# Shaping a minibinder for SUS1

Our target is SUS1, a transcription and mRNA export factor from Microbotryum, or possibly one domain of it.

Target sequence: MSTLPTPSHPTPTEAQQLESALRDRLINSGENDRLLILLKQRLDKTGWQDQVRGIAREQARSDNVKLLSLVDQVEPTAFGLIPAEVTQEMEKLMAEFVKKNVE

The site is a long, mostly helical surface, where hydrophobic patches alternate with charged side chains. Against it we place a 77-residue minibinder, whose second helix supplies most of the interface while the first touches it from the side.

Starting binder: MSAEEIKRRITREAKREARRLAREVKRETEGLPEEERRRIVREAVIELGSEALIVRRIALILEEAFKSAVRRVGGEQ

Structure prediction before any mutation:
């Protein structure tokens, strides 16, 4: 006797509904704002925001730099400066929230 | 919200801030020498561009963490 899977893979609608519900919970509980503040604090302790401003100043030495072009030019370098410990902490805290709010 | 949707929202906010900046700079530099006006504009672009990048990257870090967490839970048997 063979067992057929349910009709195809779980539909994108079911996965999207789970994600949407978890996102609503994240926002409505205040956890999203808390994690945003914490992430800003962690990055500030490393000096990351100041490093970003320094890189932006160097890139803006040309006369024709526009706001969005500056952001796009600076972002790859700025991303490489983010300590892995900071992103790993955010991933851990977010995983803990999601696990708690699914069960 | 997808990473692309986050980028679009931050782009809209950055455009709104750029327009506000342009209006404010025009008012504040009326009558000033062109060289001084250019200096003021450059400093404002640096400040707003840095802030937009910081906000954009921070939002993407949180979104990627959230998407990863949801995938982990959704992939459990």

Every structure here, and every rise or fall in binding, comes from computation, with no measurement to confirm it. Each variant is built on the best design so far, the parent sequence, and compared with it. Edits always refer to binder residues.

## The hydrophobic patches and their rims

We begin with E47L/A69V, which is predicted to leave binding about the same. Binder E47 only grazes target R53, and leucine there finds no lasting partner. Valine at 69 rests against target M94, A95 and V98, just as alanine does. We keep the parent sequence.

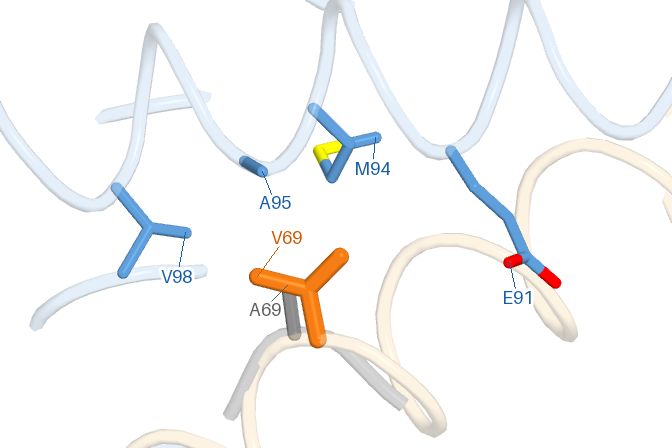
Binder edit A69V beside target M94, A95 and V98, with the old side chain gray, the new one orange and target residues blue. Only one of the repeated predictions is pictured each time, with dashes for its possible hydrogen bonds; some don't hold up in repeat predictions, and the text doesn't count them.

The variant I6T/K15L is predicted to boost binding, and becomes the parent sequence. Neither residue at binder position 6 holds a steady contact. At 15, lysine lies against target L68, whereas leucine reaches V71 too. A nonpolar side chain plausibly suits this nonpolar patch better, although the two edits are not tested separately.

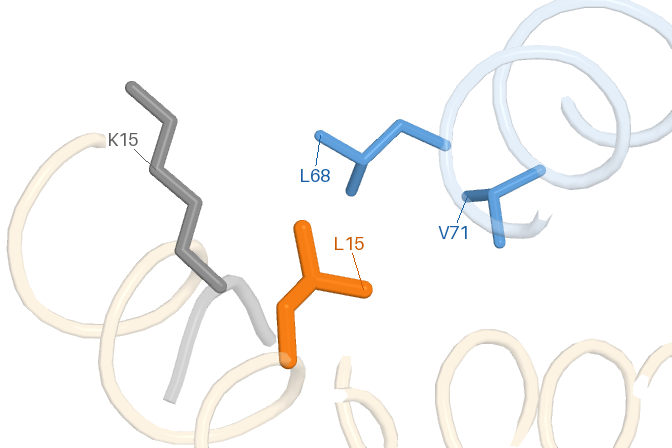
K15L near target L68 and V71, with the old binder laid onto the new pose.

For I54G/R57G, predicted binding hardly changes, so the parent sequence stays. Binder I54 gives up its packing against target W48, Q49 and V52. Binder R57 gives up a salt bridge to target E75 and most of its contact with W48, F79 and I82. New interactions elsewhere, including a salt bridge from binder E47 to target R53, may compensate.

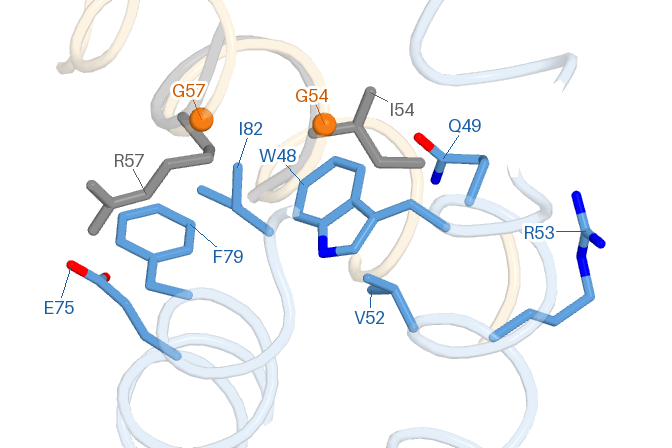
I54G/R57G with target W48, Q49, V52, E75 and F79.

Next, E43L/R56L/A69Y is predicted to diminish binding sharply, and is dropped. The leucines erase salt bridges to target R57 and E75, and binder R57 loses its own bridge too. Tyrosine at 69 leaves target M94 and reaches K99. Lost charge pairing and an oversized ring are both reasonable suspects.

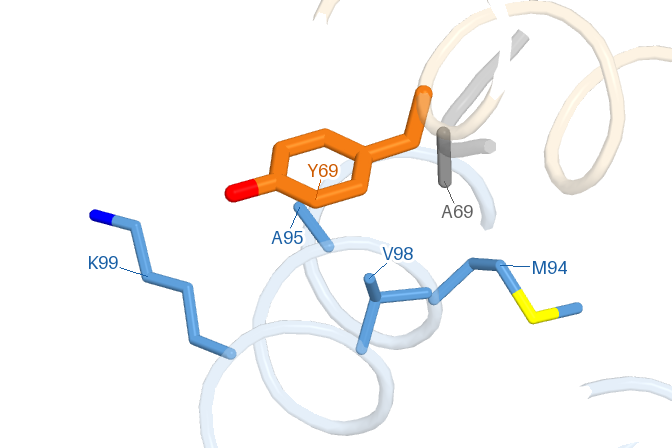
A69Y beside target M94, A95, V98 and K99.

With A18V/I54V, the prediction is diminished binding, and neither edit is kept. Valine at 18 sits more fully against target L67, but valine at 54 no longer reaches target V52. That loss is an incomplete explanation, since the earlier glycine variant gives up more at no apparent cost.

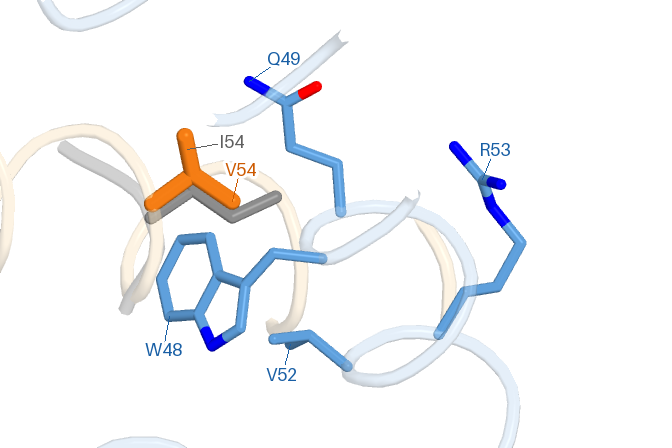
I54V among target W48, Q49, V52 and R53.

I54T/F66M/K67M leaves predicted binding essentially level, and the parent sequence stands. Threonine at 54 trades target V52 for K40, methionine at 66 lets go of target R23 and V98, and methionine at 67 cannot keep lysine's salt bridge to target E19. Apparently these contacts are dispensable, at least in this combination.

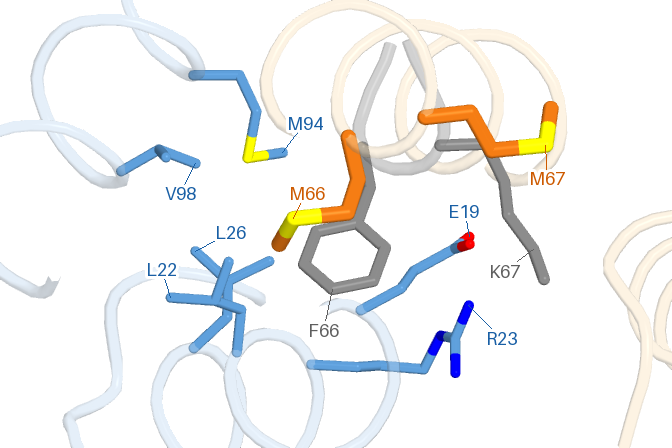
F66M/K67M with target E19, L22, R23, M94 and V98.

## Around target K40, W48 and the D63 loop

R42K/I58E is predicted to boost binding, and we carry both edits forward. Where arginine at 42 only brushes the target loop, lysine hydrogen-bonds to the backbone of A60 and R61 and pairs with D63. Glutamate at 58 keeps isoleucine's packing against target L39, K40 and L43, while adding a salt bridge to K40 and a hydrogen bond to Q49. Notice how one side chain can do two jobs: its carbon stem packs while its charged tip finds polar partners.

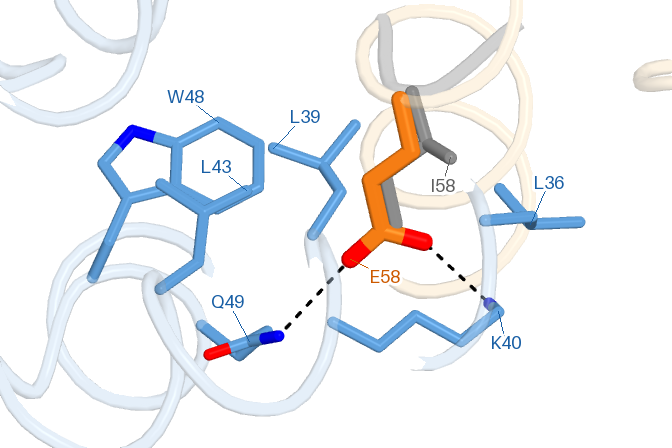
I58E among target L39, K40, L43 and Q49.

The variant I46L/E58K/V70A is expected to diminish binding greatly, so we set it aside. Lysine at 58 loses both polar links and brings a positive charge toward target K40, a likely source of trouble. Alanine at 70 also withdraws from target E19, while leucine at 46 keeps its neighbours and adds target L70.

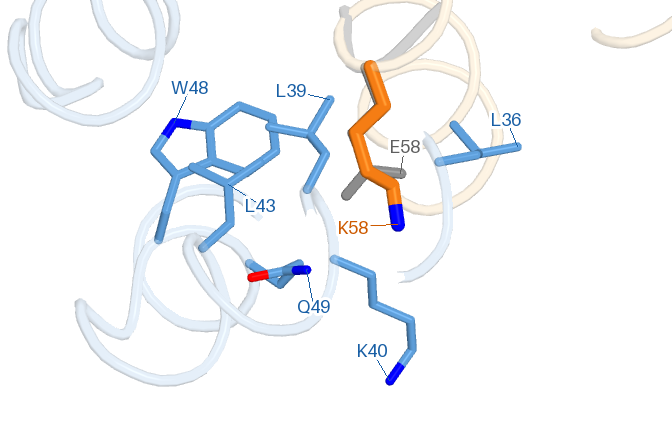
E58K among target L39, K40, L43 and Q49.

Diminished binding is the prediction for R19S/K42T/S50R, which is not retained. Threonine at 42 loses lysine's hydrogen bonds and salt bridge with the target loop, and serine at 19 scarcely reaches target L68. Arginine at 50 gains a hydrogen bond to the backbone of target Q49, but sits close to target R53, where like charges may repel.

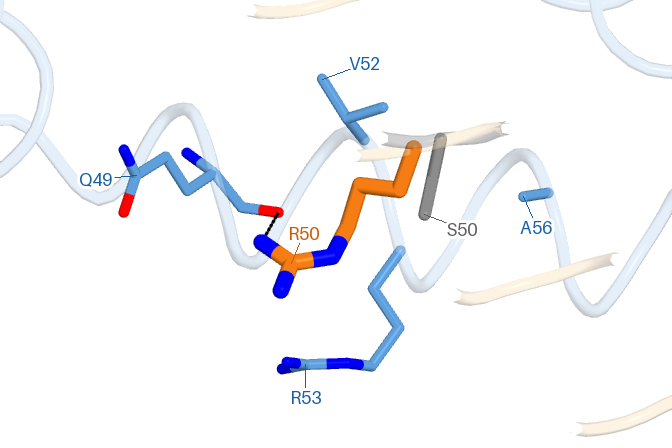
S50R beside target Q49, V52, R53 and A56.

K42Q/S50T is also predicted to diminish binding, leaving the parent sequence in place. Threonine at 50 adds packing against target V52 and A56, but neutral glutamine at 42 merely skims the loop. Being polar seems insufficient there, perhaps because it takes lysine's charged tip to engage both the backbone and target D63.

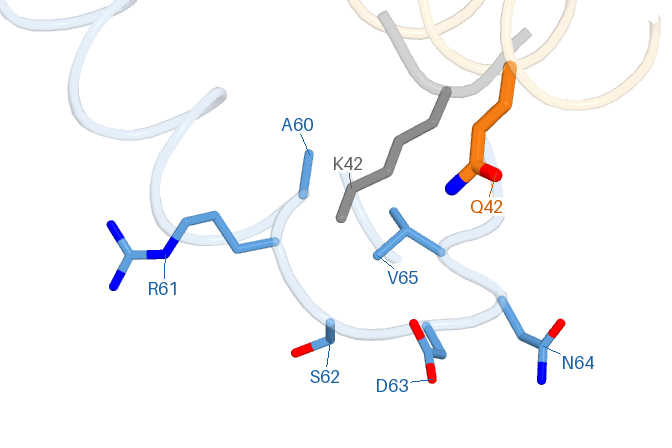
K42Q at the target loop from A60 to V65.

L48V/E58M/A69L is predicted to diminish binding by a wide margin, and is discarded. Binder position 48 stays at the fringe of target L67. Methionine at 58 preserves the packing but loses the polar links to target K40 and Q49, and leucine at 69 loses target V98. Either change could matter, as could the broken bridge between binder R57 and target E75.

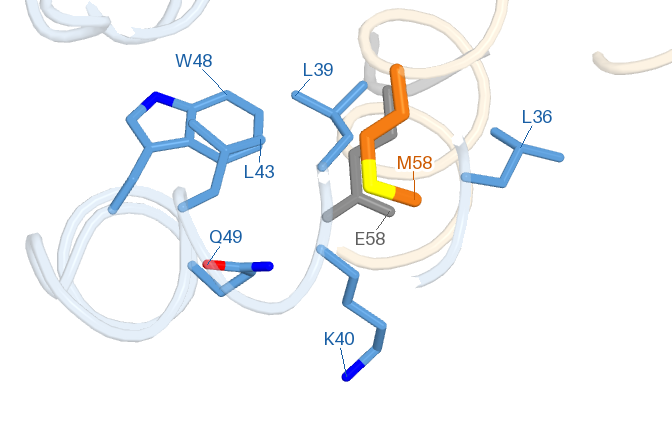
E58M among target L39, K40, L43 and Q49.

For R57V/E58I, computation points to diminished binding, and we keep the parent sequence. Valine at 57 loses target E75 and I82. Isoleucine at 58 adds packing against target W48 but forfeits glutamate's salt bridge and hydrogen bond. Since an earlier variant tolerates losing binder R57, suspicion falls mainly on position 58.

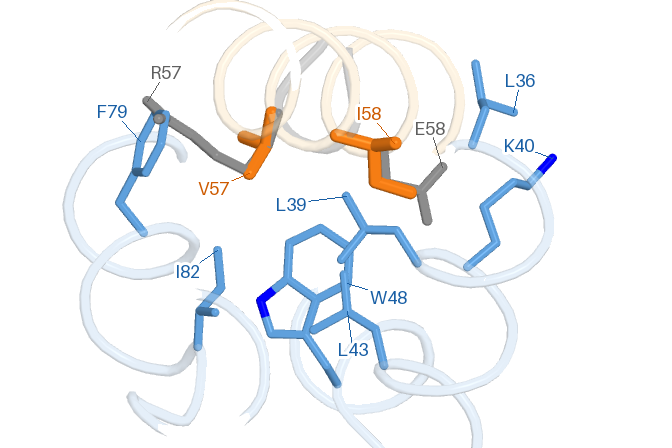
R57V/E58I with target K40, W48, F79 and I82.

T6Q/I54F is expected to diminish binding and goes no further. Binder position 6 remains in glancing contact with target R23. Phenylalanine at 54 has the same neighbours as isoleucine, yet binder K42 loses its bridge to target D63, and binder E58 its hydrogen bond to target Q49. Perhaps the bulkier ring nudges the helix out of place.

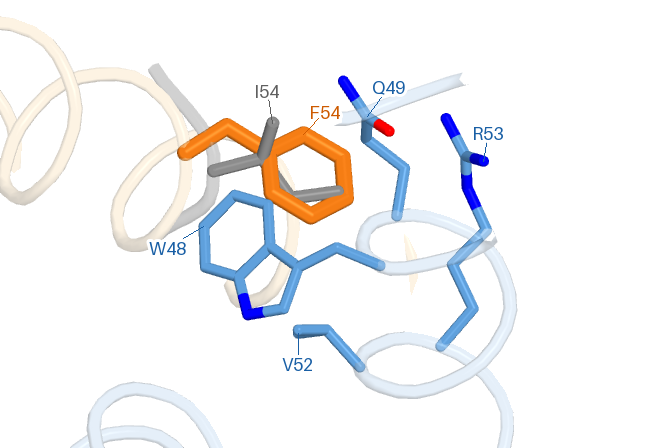
I54F among target W48, Q49, V52 and R53.

## From target E19 across the middle of the site

Now T11R/R19A/K67G, which is predicted to boost binding and becomes the parent sequence. Position 11 has no stable contact before or after, and alanine at 19 gives up target L68. Glycine at 67 removes a salt bridge to target E19, but also a positive charge near target R23. Meanwhile binder A3 gains a backbone hydrogen bond to target E19, and binder T6 settles against target R23. Relieved repulsion and a closer first helix may outweigh the losses.

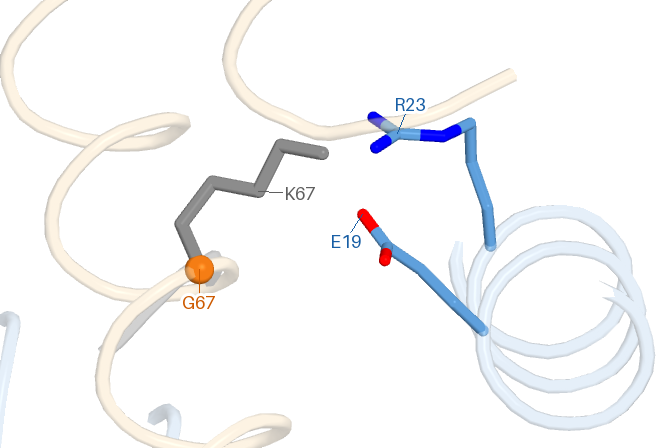
K67G beside target E19 and R23.

With A22L/I54G, binding is predicted to diminish, so neither edit stays. Leucine at 22 makes fuller contact with target L67, but glycine at 54 largely vacates the patch of target W48, Q49, V52 and R53. Lost packing is a plausible cause, though it must depend on context, given the neutral result for I54G/R57G.

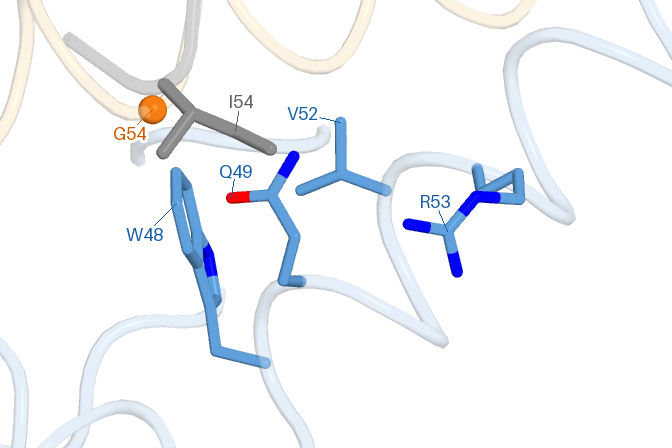
I54G among target W48, Q49, V52 and R53.

A boost in binding is predicted for S2N/R57G/F66L, and all three edits are carried forward. Binder position 2 stays peripheral, and leucine at 66 keeps target E19, R23 and M94 while releasing L22, L26 and V98. Glycine at 57 surrenders arginine's packing and its bridge to target E75, but binder R11 now takes over that partner. The handover may help, since the edited residues' own contacts do not explain the gain.

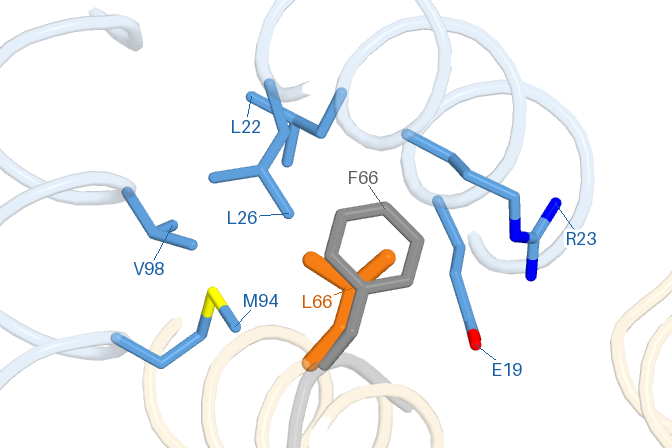
F66L with target E19, L22, R23, L26, M94 and V98.

V45I/S68R makes no appreciable difference to predicted binding, and is not adopted. Isoleucine at 45 meets target V65 and L67, as valine does. Arginine at 68 lies against target E91, as serine does, without forming a salt bridge. Opposite charges can be neighbours and still fail to pair.

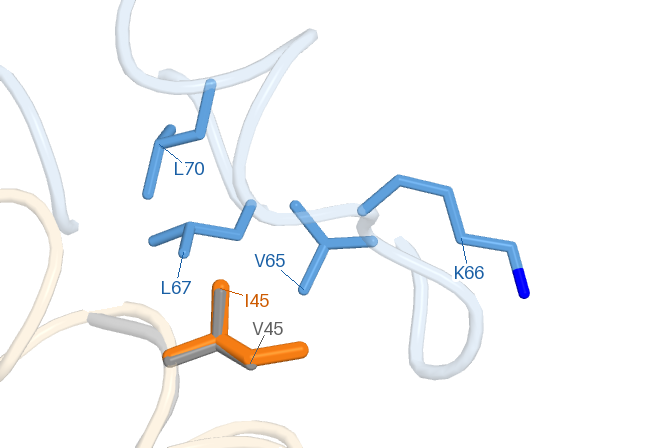
V45I near target V65 and L67.

The variant I54G/G74L is predicted to diminish binding, and the parent sequence holds. Leucine at 74 finds new packing against target P10, A15 and L18. However, glycine at 54 again pulls away from the target W48 patch, and binder E58 loses its hydrogen bond to target Q49. Extra contact at the edge apparently fails to repay losses at the centre.

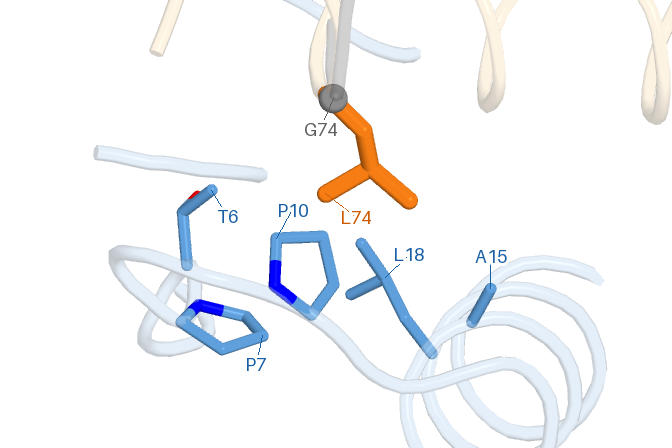
G74L beside target P10, A15 and L18.

## The whole interface

The best design carries S2N/I6T/T11R/K15L/R19A/R42K/R57G/I58E/F66L/K67G, and is predicted to bind far better than the start, with a confidently modelled interface.

Final binder: MNAEETKRRIRREALREAARLAREVKRETEGLPEEERRRIVKEAVIELGSEALIVRGEALILEEALGSAVRRVGGEQ

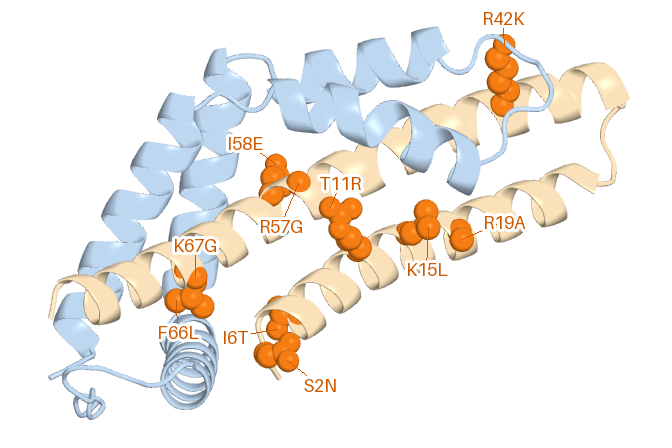
The final complex, with the target pale blue, the binder pale orange and side chains that differ from the start as orange spheres.

So what does SUS1 want from a binder? Because the edits come in groups, the lessons for single positions are inferences. The predictions favor a hydrophobic stripe along the binder's second helix, through V45, I46, L53, I54, I61, L62 and L66, supported by binder L15 against target L67 and V71.

They also favor precisely placed charges: lysine at binder 42 for the target D63 loop, and glutamate at binder 58 for target K40 and Q49. Binder E43 and E63 pair with target R57 and R23, respectively, while binder R11 and R56 share target E75. Binder positions 57 and 67 can do without side chains, and 66 needs no aromatic ring.

Finally, the predictions lean against replacing binder K42 or E58, stripping the charges from binder 43 and 56, or putting a positive side chain beside target R53. They favor keeping binder position 69 small and 54 as isoleucine, since no variant with a smaller or bulkier residue at 54 improves predicted binding.